# Mutational analysis of a minibinder against a Chloroflexota kinase

The target was phosphatidylinositol 3- and 4-kinase from a Chloroflexota bacterium.

Target sequence: MSSRELALPDALDLLEHSDLANPRLVPAGSNYTFLIDVCRDGQVECRAIYKPASGEAPLWDFPDGTLHKREYACYLLSSALGWDFVPPSVVRDGPFGPGAVLLYIDHDPRNHYFTMREQFEAEVKRICLFDVITNQADRKASHFLLGRLDERVWGIDHGLAFHEQMKLRTVVWDFAQEPIPQDLLEQCEALMLDLAAHREPAAIVKDWISPAEYQALQDRIEGVLEHPVFPYPLSRRSVPWPWL

Starting binder: GLEEVLKRIFSDPHLLKKFIDILDDEFVLVLLYLAEKMGSDKAVKQIKSEHGKDPTEEQRKEYEKIFSDPENAKMLADHLEMLIKVIEKMDAQ

Predicted complex (target, then binder):
């Protein structure tokens, strides 16, 4: 159903204002995640991933009821950076209450980080840096999608982001100690200026994470700008399994 | 291949300790399973002393299923080779 290429304003409008129907549980971790039809005028216009707050499993280190907000905040941040690799996302009411609703990206599940990383090195580096600045706590190989129609690299599954304490846990360590590309640093610097000045659209993120997390995001960006290399794994459990 | 990269890891106690220090708990259990399968007794002893957990019978069956596909073995070998290079960069600092 998302086999049709949608312009971003049309995708956001459909996600926000259409009827959401036929939720089907997707096997994914400990949270309830649904594939859902996005319907307008009696027709399925596209499909979405629906992550209701009510389906979030409690975590000892993340406040209850916040994971869908972190998904949305990552969309906002990706968009504000001009990187646009997080699927179009809204937060709204659905069949099981408020949650994140993200455009479903039609893809071949046999493609993932390990099959794509050489051909799409620039895209993978961008996502790797995004994970550093957002403090991504669970980046797996299957979180890299190759869109079937657009042949773009998409990054998904951002519910475990923004914790104020270091939580970075990822399969992507290829670039450890390599210089961060200058264009990515310039985009991070521009983002930092907007966040510090509370300028929208970037500063909208502050409404979706805690004040401590908003400050920690800025601290991590500043750290990257001061020492502009990709990190290496410094803490236990930095490299996850399963990675497929 | 995977056997060669695993021999390199399991024959070097310093390198193996570095892996145990950065991998999550389940990834360490997969290494333990592979060390047992290869008969790498010193590596088995080191992993057990530093991590302390064994795979369940259900986990062992899942790992056997995963590695019955040679593409998975190849991907793990490539991933471990990348991680060795990362660890070597860390040690050179």
């Amino acid at each position: 159903m998302s086999s049709r290429e949608l312009a971003l304003p049309d995708a956001l409008d459909l996600l926000e204002h259409s009827d959401l129907a036929n939720p089907r549980l997707v096997p994914a971790g400990s949270n309830y995640t649904f594939l859902i039809d996005v319907c307008r005028d009696g027709q399925v216009e596209c499909r979405a991933i629906y992550k209701p707050a009510s389906g979030e499993a409690p975590l000892w280190d993340f406040p209850d009821g916040t994971l869908h907000k972190r998904e949305y905040a990552c969309y906002l941040l990706s968009s504000a950076l001009g990187w646009d690799f997080v699927p179009p996302s809204v937060v709204r009411d659905g069949p099981f209450g408020p949650g994140a609703v993200l455009l479903y990206i039609d893809h071949d599940p046999r493609n993932h980080y390990f099959t794509m990383r050489e051909q799409f090195e620039a895209e993978v580096k961008r996502i790797c840096l995004f994970d550093v600045i957002t403090n991504q706590a669970d980046r797996k190989a299957s979180h890299f999608l190759l869109g079937r129609l657009d042949e773009r690299v998409w990054g998904i599954d951002h519910g475990l982001a923004f914790h104020e304490q270091m939580k970075l846990r990822t399969v992507v360590w290829d670039f450890a100690q390599e210089p961060i590309p200058q264009d990515l640093l310039e985009q991070c610097e521009a983002l930092m200026l907007d966040l510090a000045a509370h300028r929208e659209p970037a500063a909208i993120v502050k409404d979706w994470i805690s004040p401590a997390e908003y400050q920690a995001l800025q601290d991590r960006i500043e750290g990257v700008l001061e020492h502009p290399v990709f990190p290496y794994p410094l803490s236990r459990r930095s490299v996850p399994w399963p990675w497929l | 291949g995977l056997e060669e990269v695993l021999k390199r890891i399991f024959s070097d106690p310093h390198l193996l300790k570095k892996f145990i220090d950065i991998l999550d708990d389940e990834f360490v259990l997969v290494l333990l399973y592979l060390a047992e399968k290869m008969g790498s007794d010193k590596a088995v002893k080191q992993i057990k002393s530093e991590h302390g957990k064994d795979p369940t019978e259900e986990q062992r069956k899942e790992y056997e299923k995963i590695f019955s596909d040679p593409e998975n073995a190849k991907m793990l070998a490539d991933h471990l080779e990348m991680l060795i290079k990362v660890i070597e960069k860390m040690d050179a600092q």

All structures and binding outcomes below were predicted by computation, and none was measured.

## 1. Positions 75 and 82

Mutating binder Met75 to Thr and Met82 to Thr was a likely improvement, and this variant became the incumbent, the best design so far. The methionines had lain against target His112, Phe114, Trp243, Trp173 and Asp174. The threonines gave up Phe114 and Trp173 but hydrogen-bonded to the target, Thr75 to Trp243 and Thr82 to Arg117. Small polar side chains may have suited these partly polar surroundings, although neither mutation was tested alone.

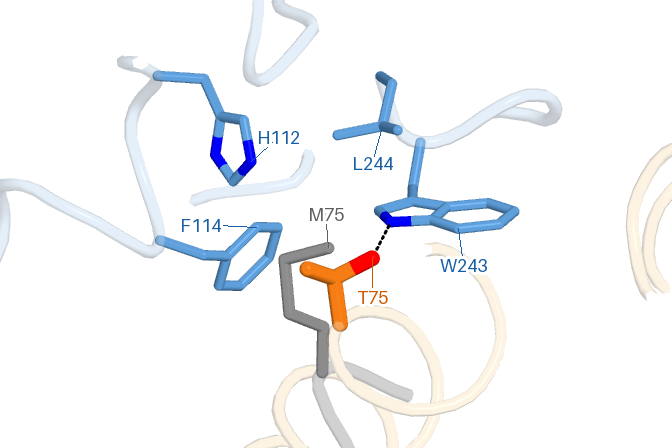
Met75 to Thr beside target His112, Phe114 and Trp243, with the old side chain gray, the new one orange and target residues blue. The close-ups each come from a single predicted structure, whose polar contacts are dashed; the text goes by what most predictions agree on, which may be fewer bonds.

## 2. Positions 26 and 82

Glu26 to Asp with Thr82 to His left the modelled binder about as sticky as the incumbent, which was retained. Asp26 still rested on target Trp241, and His82 preserved the hydrogen bond to target Arg117, suggesting that either polar residue could serve there. Binder Thr75 lost its hydrogen bond without evident net cost.

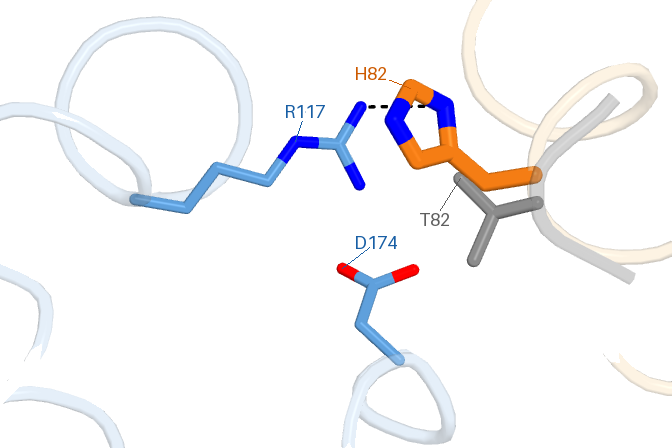
Thr82 to His beside target Arg117 and Asp174.

## 3. Positions 22 and 24

For Ile22 to Val with Asp24 to Pro, the predicted binding outlook was strongly negative. Both residues had made backbone hydrogen bonds with target Val239, and Asp24, in a binder loop, had formed a salt bridge with target Arg169. All these bonds disappeared, as did the bridge from binder Asp25 to target Arg237. Proline has neither a charge nor an amide hydrogen, which plausibly explained the disruption, though valine may have contributed.

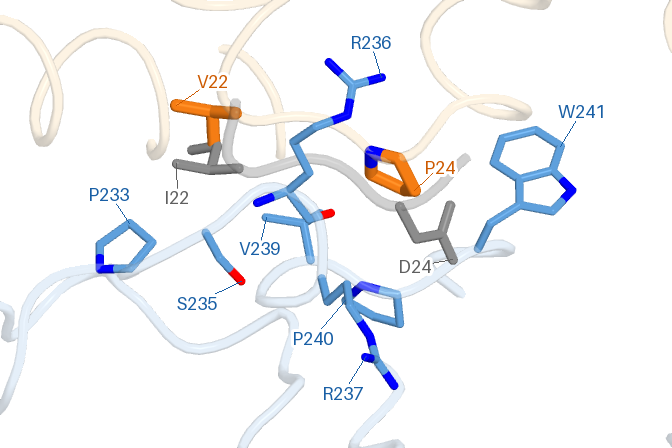
Ile22 to Val and Asp24 to Pro near target Pro233, Arg237, Val239 and Trp241.

## 4. Positions 63 and 90

When Tyr63 to Arg and Met90 to Asn were applied, binding was expected to persist largely unchanged, so the incumbent stood. Tyr63 had only grazed target Trp241, and arginine found no stable partner. Asn90 exchanged contact with target Pro233 for a hydrogen bond to Gln177, apparently an even trade at the edge of the interface.

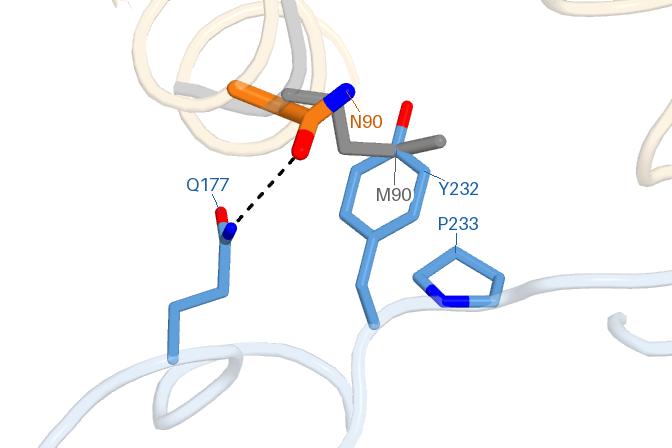
Met90 to Asn beside target Gln177, Tyr232 and Pro233.

## 5. Positions 75, 79 and 90

With Thr75 to Met, His79 to Phe and Met90 to Gln, predicted affinity decreased. Met75 surrendered the hydrogen bond to target Trp243 but regained Phe114. Phe79 reached target Val239 and Pro242 while leaving Trp243, and Gln90 lost Pro233. The added hydrophobic contact brought no net benefit, and the contacts did not single out a cause.

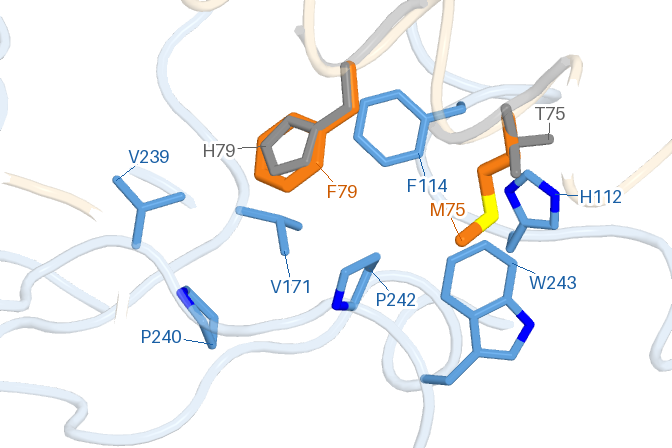
Thr75 to Met and His79 to Phe among target His112, Phe114, Val171, Val239 and Trp243.

## 6. Positions 22, 30 and 67

The variant combining Ile22 to Leu, Val30 to Thr and Phe67 to Leu had an estimated affinity close to the incumbent's and was not adopted. Leu22 reproduced isoleucine's packing against target Pro233 and Val239, along with its backbone bonds. Thr30 hydrogen-bonded to target Trp241, which valine had simply touched, and Leu67 moved onto Trp243. These modest changes appeared to preserve the fit.

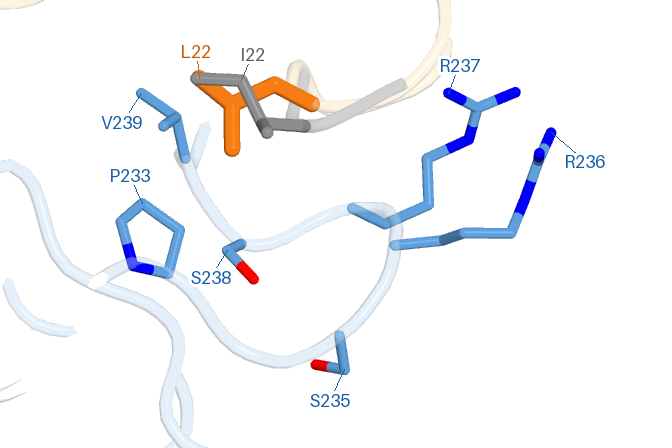
Ile22 to Leu beside target Pro233, Arg237, Ser238 and Val239.

## 7. Positions 21, 25 and 76

Asp21 to Asn, Asp25 to Ala and Leu76 to Tyr were together a likely setback. Asn21 lost a backbone hydrogen bond to target Arg236, and Ala25 could not sustain the salt bridge to Arg237. Tyr76 touched target Trp241 and Trp243, as leucine had. Removing negative charge beside an arginine-bearing loop was a plausible cause, although tyrosine's bulk could not be excluded.

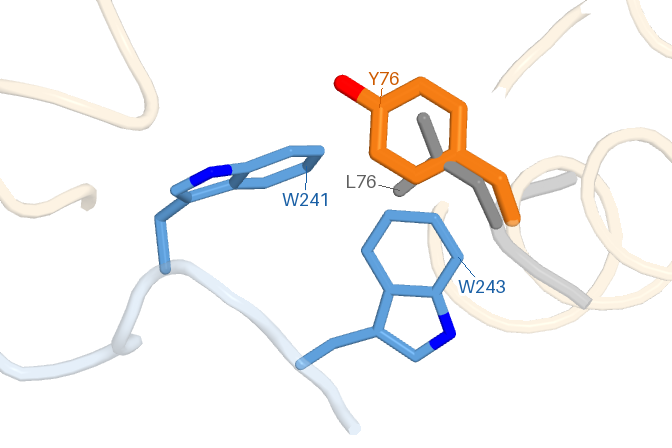
Leu76 to Tyr beside target Trp241 and Trp243.

## 8. Positions 22 and 67

Ile22 to Thr with Phe67 to Trp rendered the modelled binder less sticky. Thr22 kept target Pro233 but lost both packing and backbone bonding with Val239. Trp67 made no lasting contact, whereas phenylalanine had brushed target Trp241. The smaller, more polar residue at 22 probably held the target loop less securely.

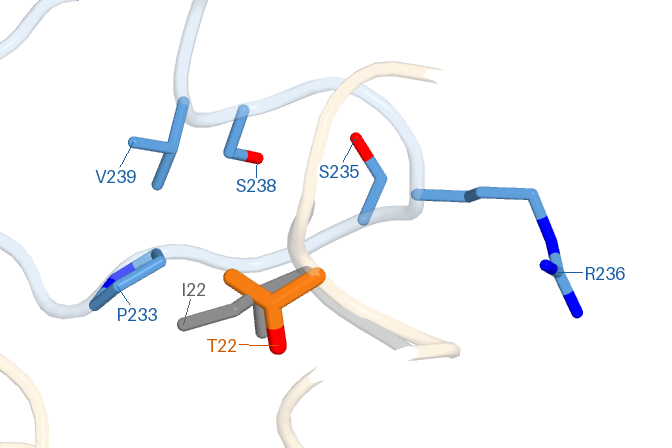
Ile22 to Thr near target Pro233, Ser238 and Val239.

## 9. Positions 76, 78 and 79

The predicted outlook for Leu76 to Met, Asp78 to Glu and His79 to Leu was positive, and this variant became the incumbent. Met76 kept target Trp241 and Trp243. Glu78, one methylene longer than aspartate, turned a marginal contact with target Arg117 into a salt bridge and also lay against Phe114. Leu79 retained histidine's contacts with target Phe114, Val171 and Trp243 and added Val239. Better charge pairing and a nonpolar fit in this hollow may both have helped.

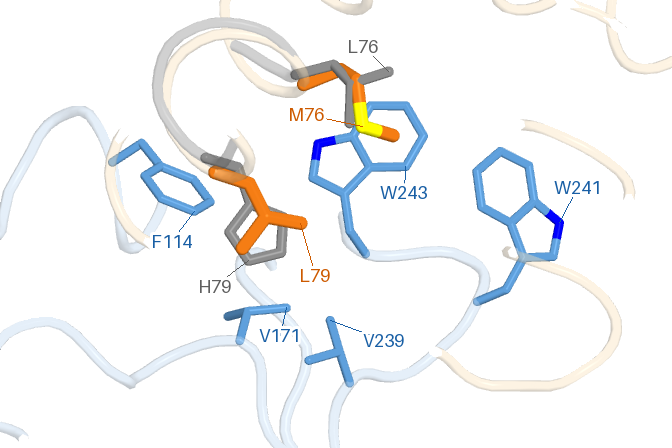
Leu76 to Met and His79 to Leu among target Phe114, Val171, Val239, Trp241 and Trp243.

## 10. Positions 25 and 27

When Asp25 to Pro and Phe27 to Asp were introduced, binding was expected to weaken sharply. Pro25 forfeited salt bridges to target Arg236 and Arg237. Asp27 lost target Val239 and placed a charge against Trp241, where an aromatic ring had been. Binder residues 22 and 24 also lost their backbone bonds to Val239, suggesting that the whole segment had loosened.

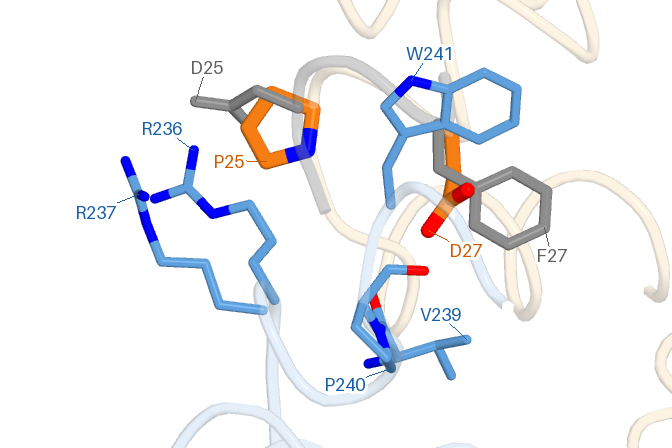
Asp25 to Pro and Phe27 to Asp near target Arg236, Arg237, Val239 and Trp241.

## 11. Positions 23 and 79

With Leu23 to Val and Leu79 to Val, predicted affinity fell. Val23 still touched target Val239, but Val79 kept only Phe114 and Trp243, losing Val171 and Val239. Valine seemed too short to fill the hollow that leucine had occupied.

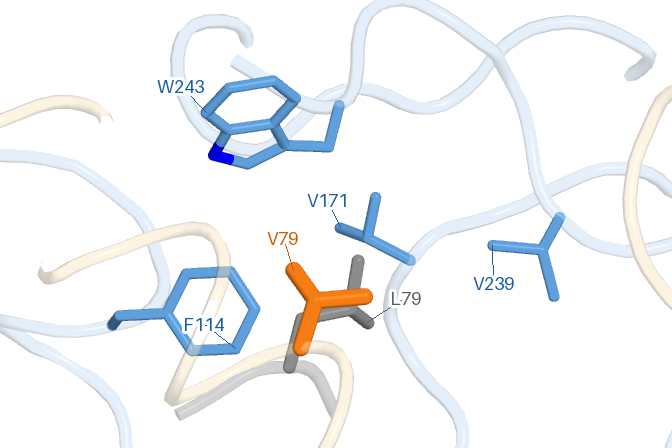
Leu79 to Val among target Phe114, Val171, Val239 and Trp243.

## 12. Positions 25, 26 and 79

The affinity of the Asp25 to Thr, Glu26 to Arg and Leu79 to Ala variant was estimated to be below the incumbent's. Thr25 lost both salt bridges, Arg26 brought positive charge near target Arg169, and Ala79 reached only target Phe114. The bridge from binder Glu78 to target Arg117 also vanished. Poorer electrostatics and an underfilled hollow were both credible causes.

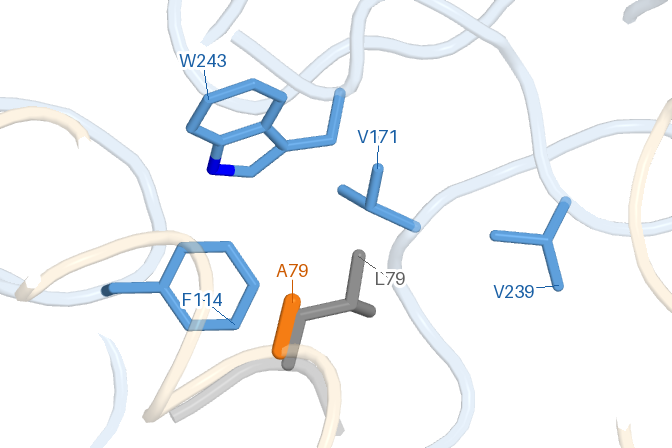
Leu79 to Ala among target Phe114, Val171, Val239 and Trp243.

## 13. Positions 22, 23 and 75

Ile22 to Met, Leu23 to Ala and Thr75 to Ser were likely neutral overall, leaving the incumbent in place. Met22 and Ala23 largely relinquished packing on target Val239, but the backbone bond from 22 survived. Ser75 lost target His112 yet still hydrogen-bonded to Trp243. The tolerance of alanine at 23 suggested that variant 11 had suffered mainly at position 79.

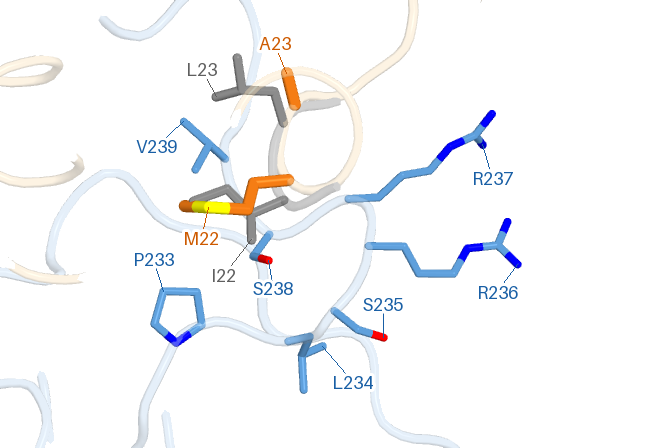
Ile22 to Met and Leu23 to Ala near target Pro233, Arg237, Ser238 and Val239.

## 14. Positions 21 and 79

Asp21 to Glu with Leu79 to Tyr made the binder less sticky in the prediction. Glu21 lost the backbone bond to target Arg236. Tyr79 kept leucine's partners and hydrogen-bonded to the backbone of target Pro240, but binder Tyr63 and Ile66 lost contact with the target tryptophans. The larger ring may have displaced that neighboring helix.

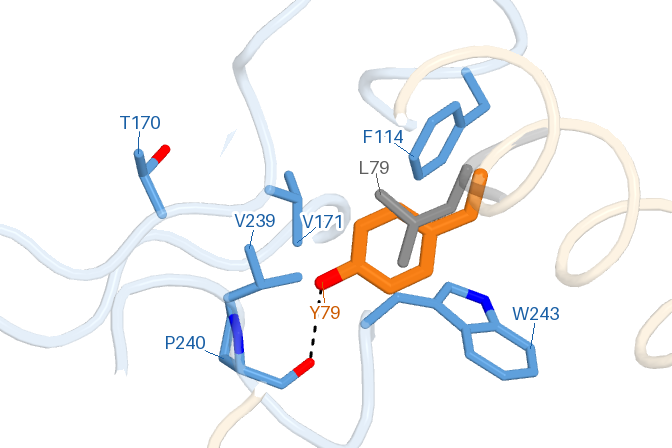
Leu79 to Tyr among target Phe114, Val171, Val239, Pro240 and Trp243.

## 15. Positions 28, 67 and 76

For Val28 to Asp, Phe67 to Ile and Met76 to Tyr, the computed binding outlook was negative. Asp28 gained a salt bridge to target Arg236, where valine had made little contact. However, Ile67 and Tyr76 both left target Trp241, and binder residues 22 and 24 lost their backbone bonds to Val239. The new charge pair apparently could not offset these losses.

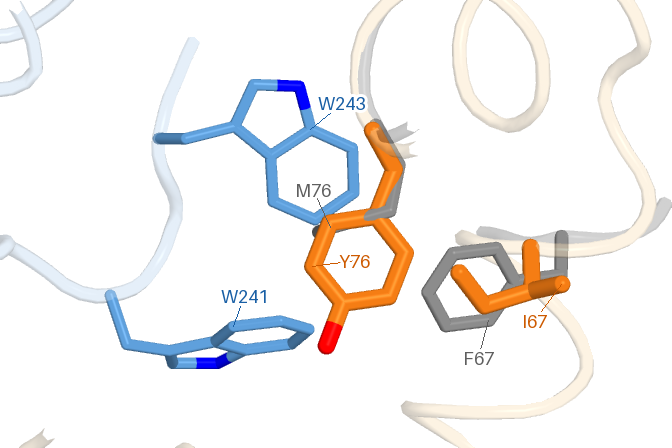
Phe67 to Ile and Met76 to Tyr beside target Trp241 and Trp243.

## The final design and the target's preferences

Variant 9 was the best design, predicted to bind far better than the start through a confidently modelled interface. It carried Thr75 and Thr82 from variant 1, together with Met76, Glu78 and Leu79.

Final binder: GLEEVLKRIFSDPHLLKKFIDILDDEFVLVLLYLAEKMGSDKAVKQIKSEHGKDPTEEQRKEYEKIFSDPENAKTMAELLETLIKVIEKMDAQ

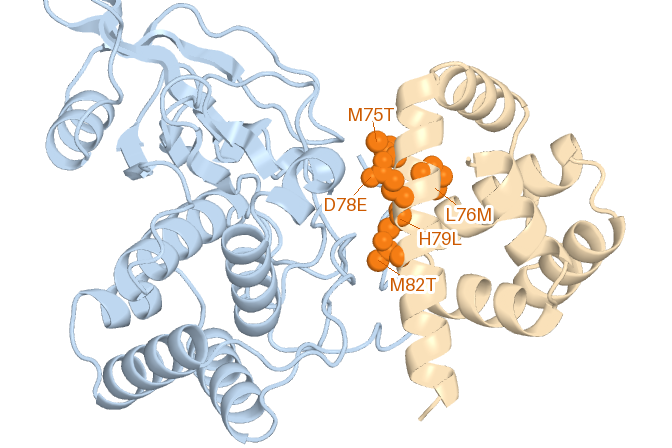
The final complex, with the target pale blue, the binder pale orange and side chains differing from the start as orange spheres.

Because mutations came in groups, individual preferences remained inferences. The predictions favored backbone pairing of binder residues 22 and 24 with target Val239, supported by Ile, Leu or Met at 22. They also favored acidic residues at 24, 25 and 78, facing target Arg169, Arg237 and Arg117, respectively.

Hydrophobic packing was best served by Phe27 and Met76 against target Trp241, and by leucine at 79 among target Phe114, Val171, Val239 and Trp243. Hydrogen-bonding residues such as threonine suited 75 and 82, while 23, 63 and 90 appeared tolerant.

The predictions disfavored variants with proline at 24 or 25, an uncharged residue at 25, aspartate at 27, valine or threonine at 22, tyrosine at 76, or a side chain at 79 that was either shorter than leucine or bore a large aromatic ring.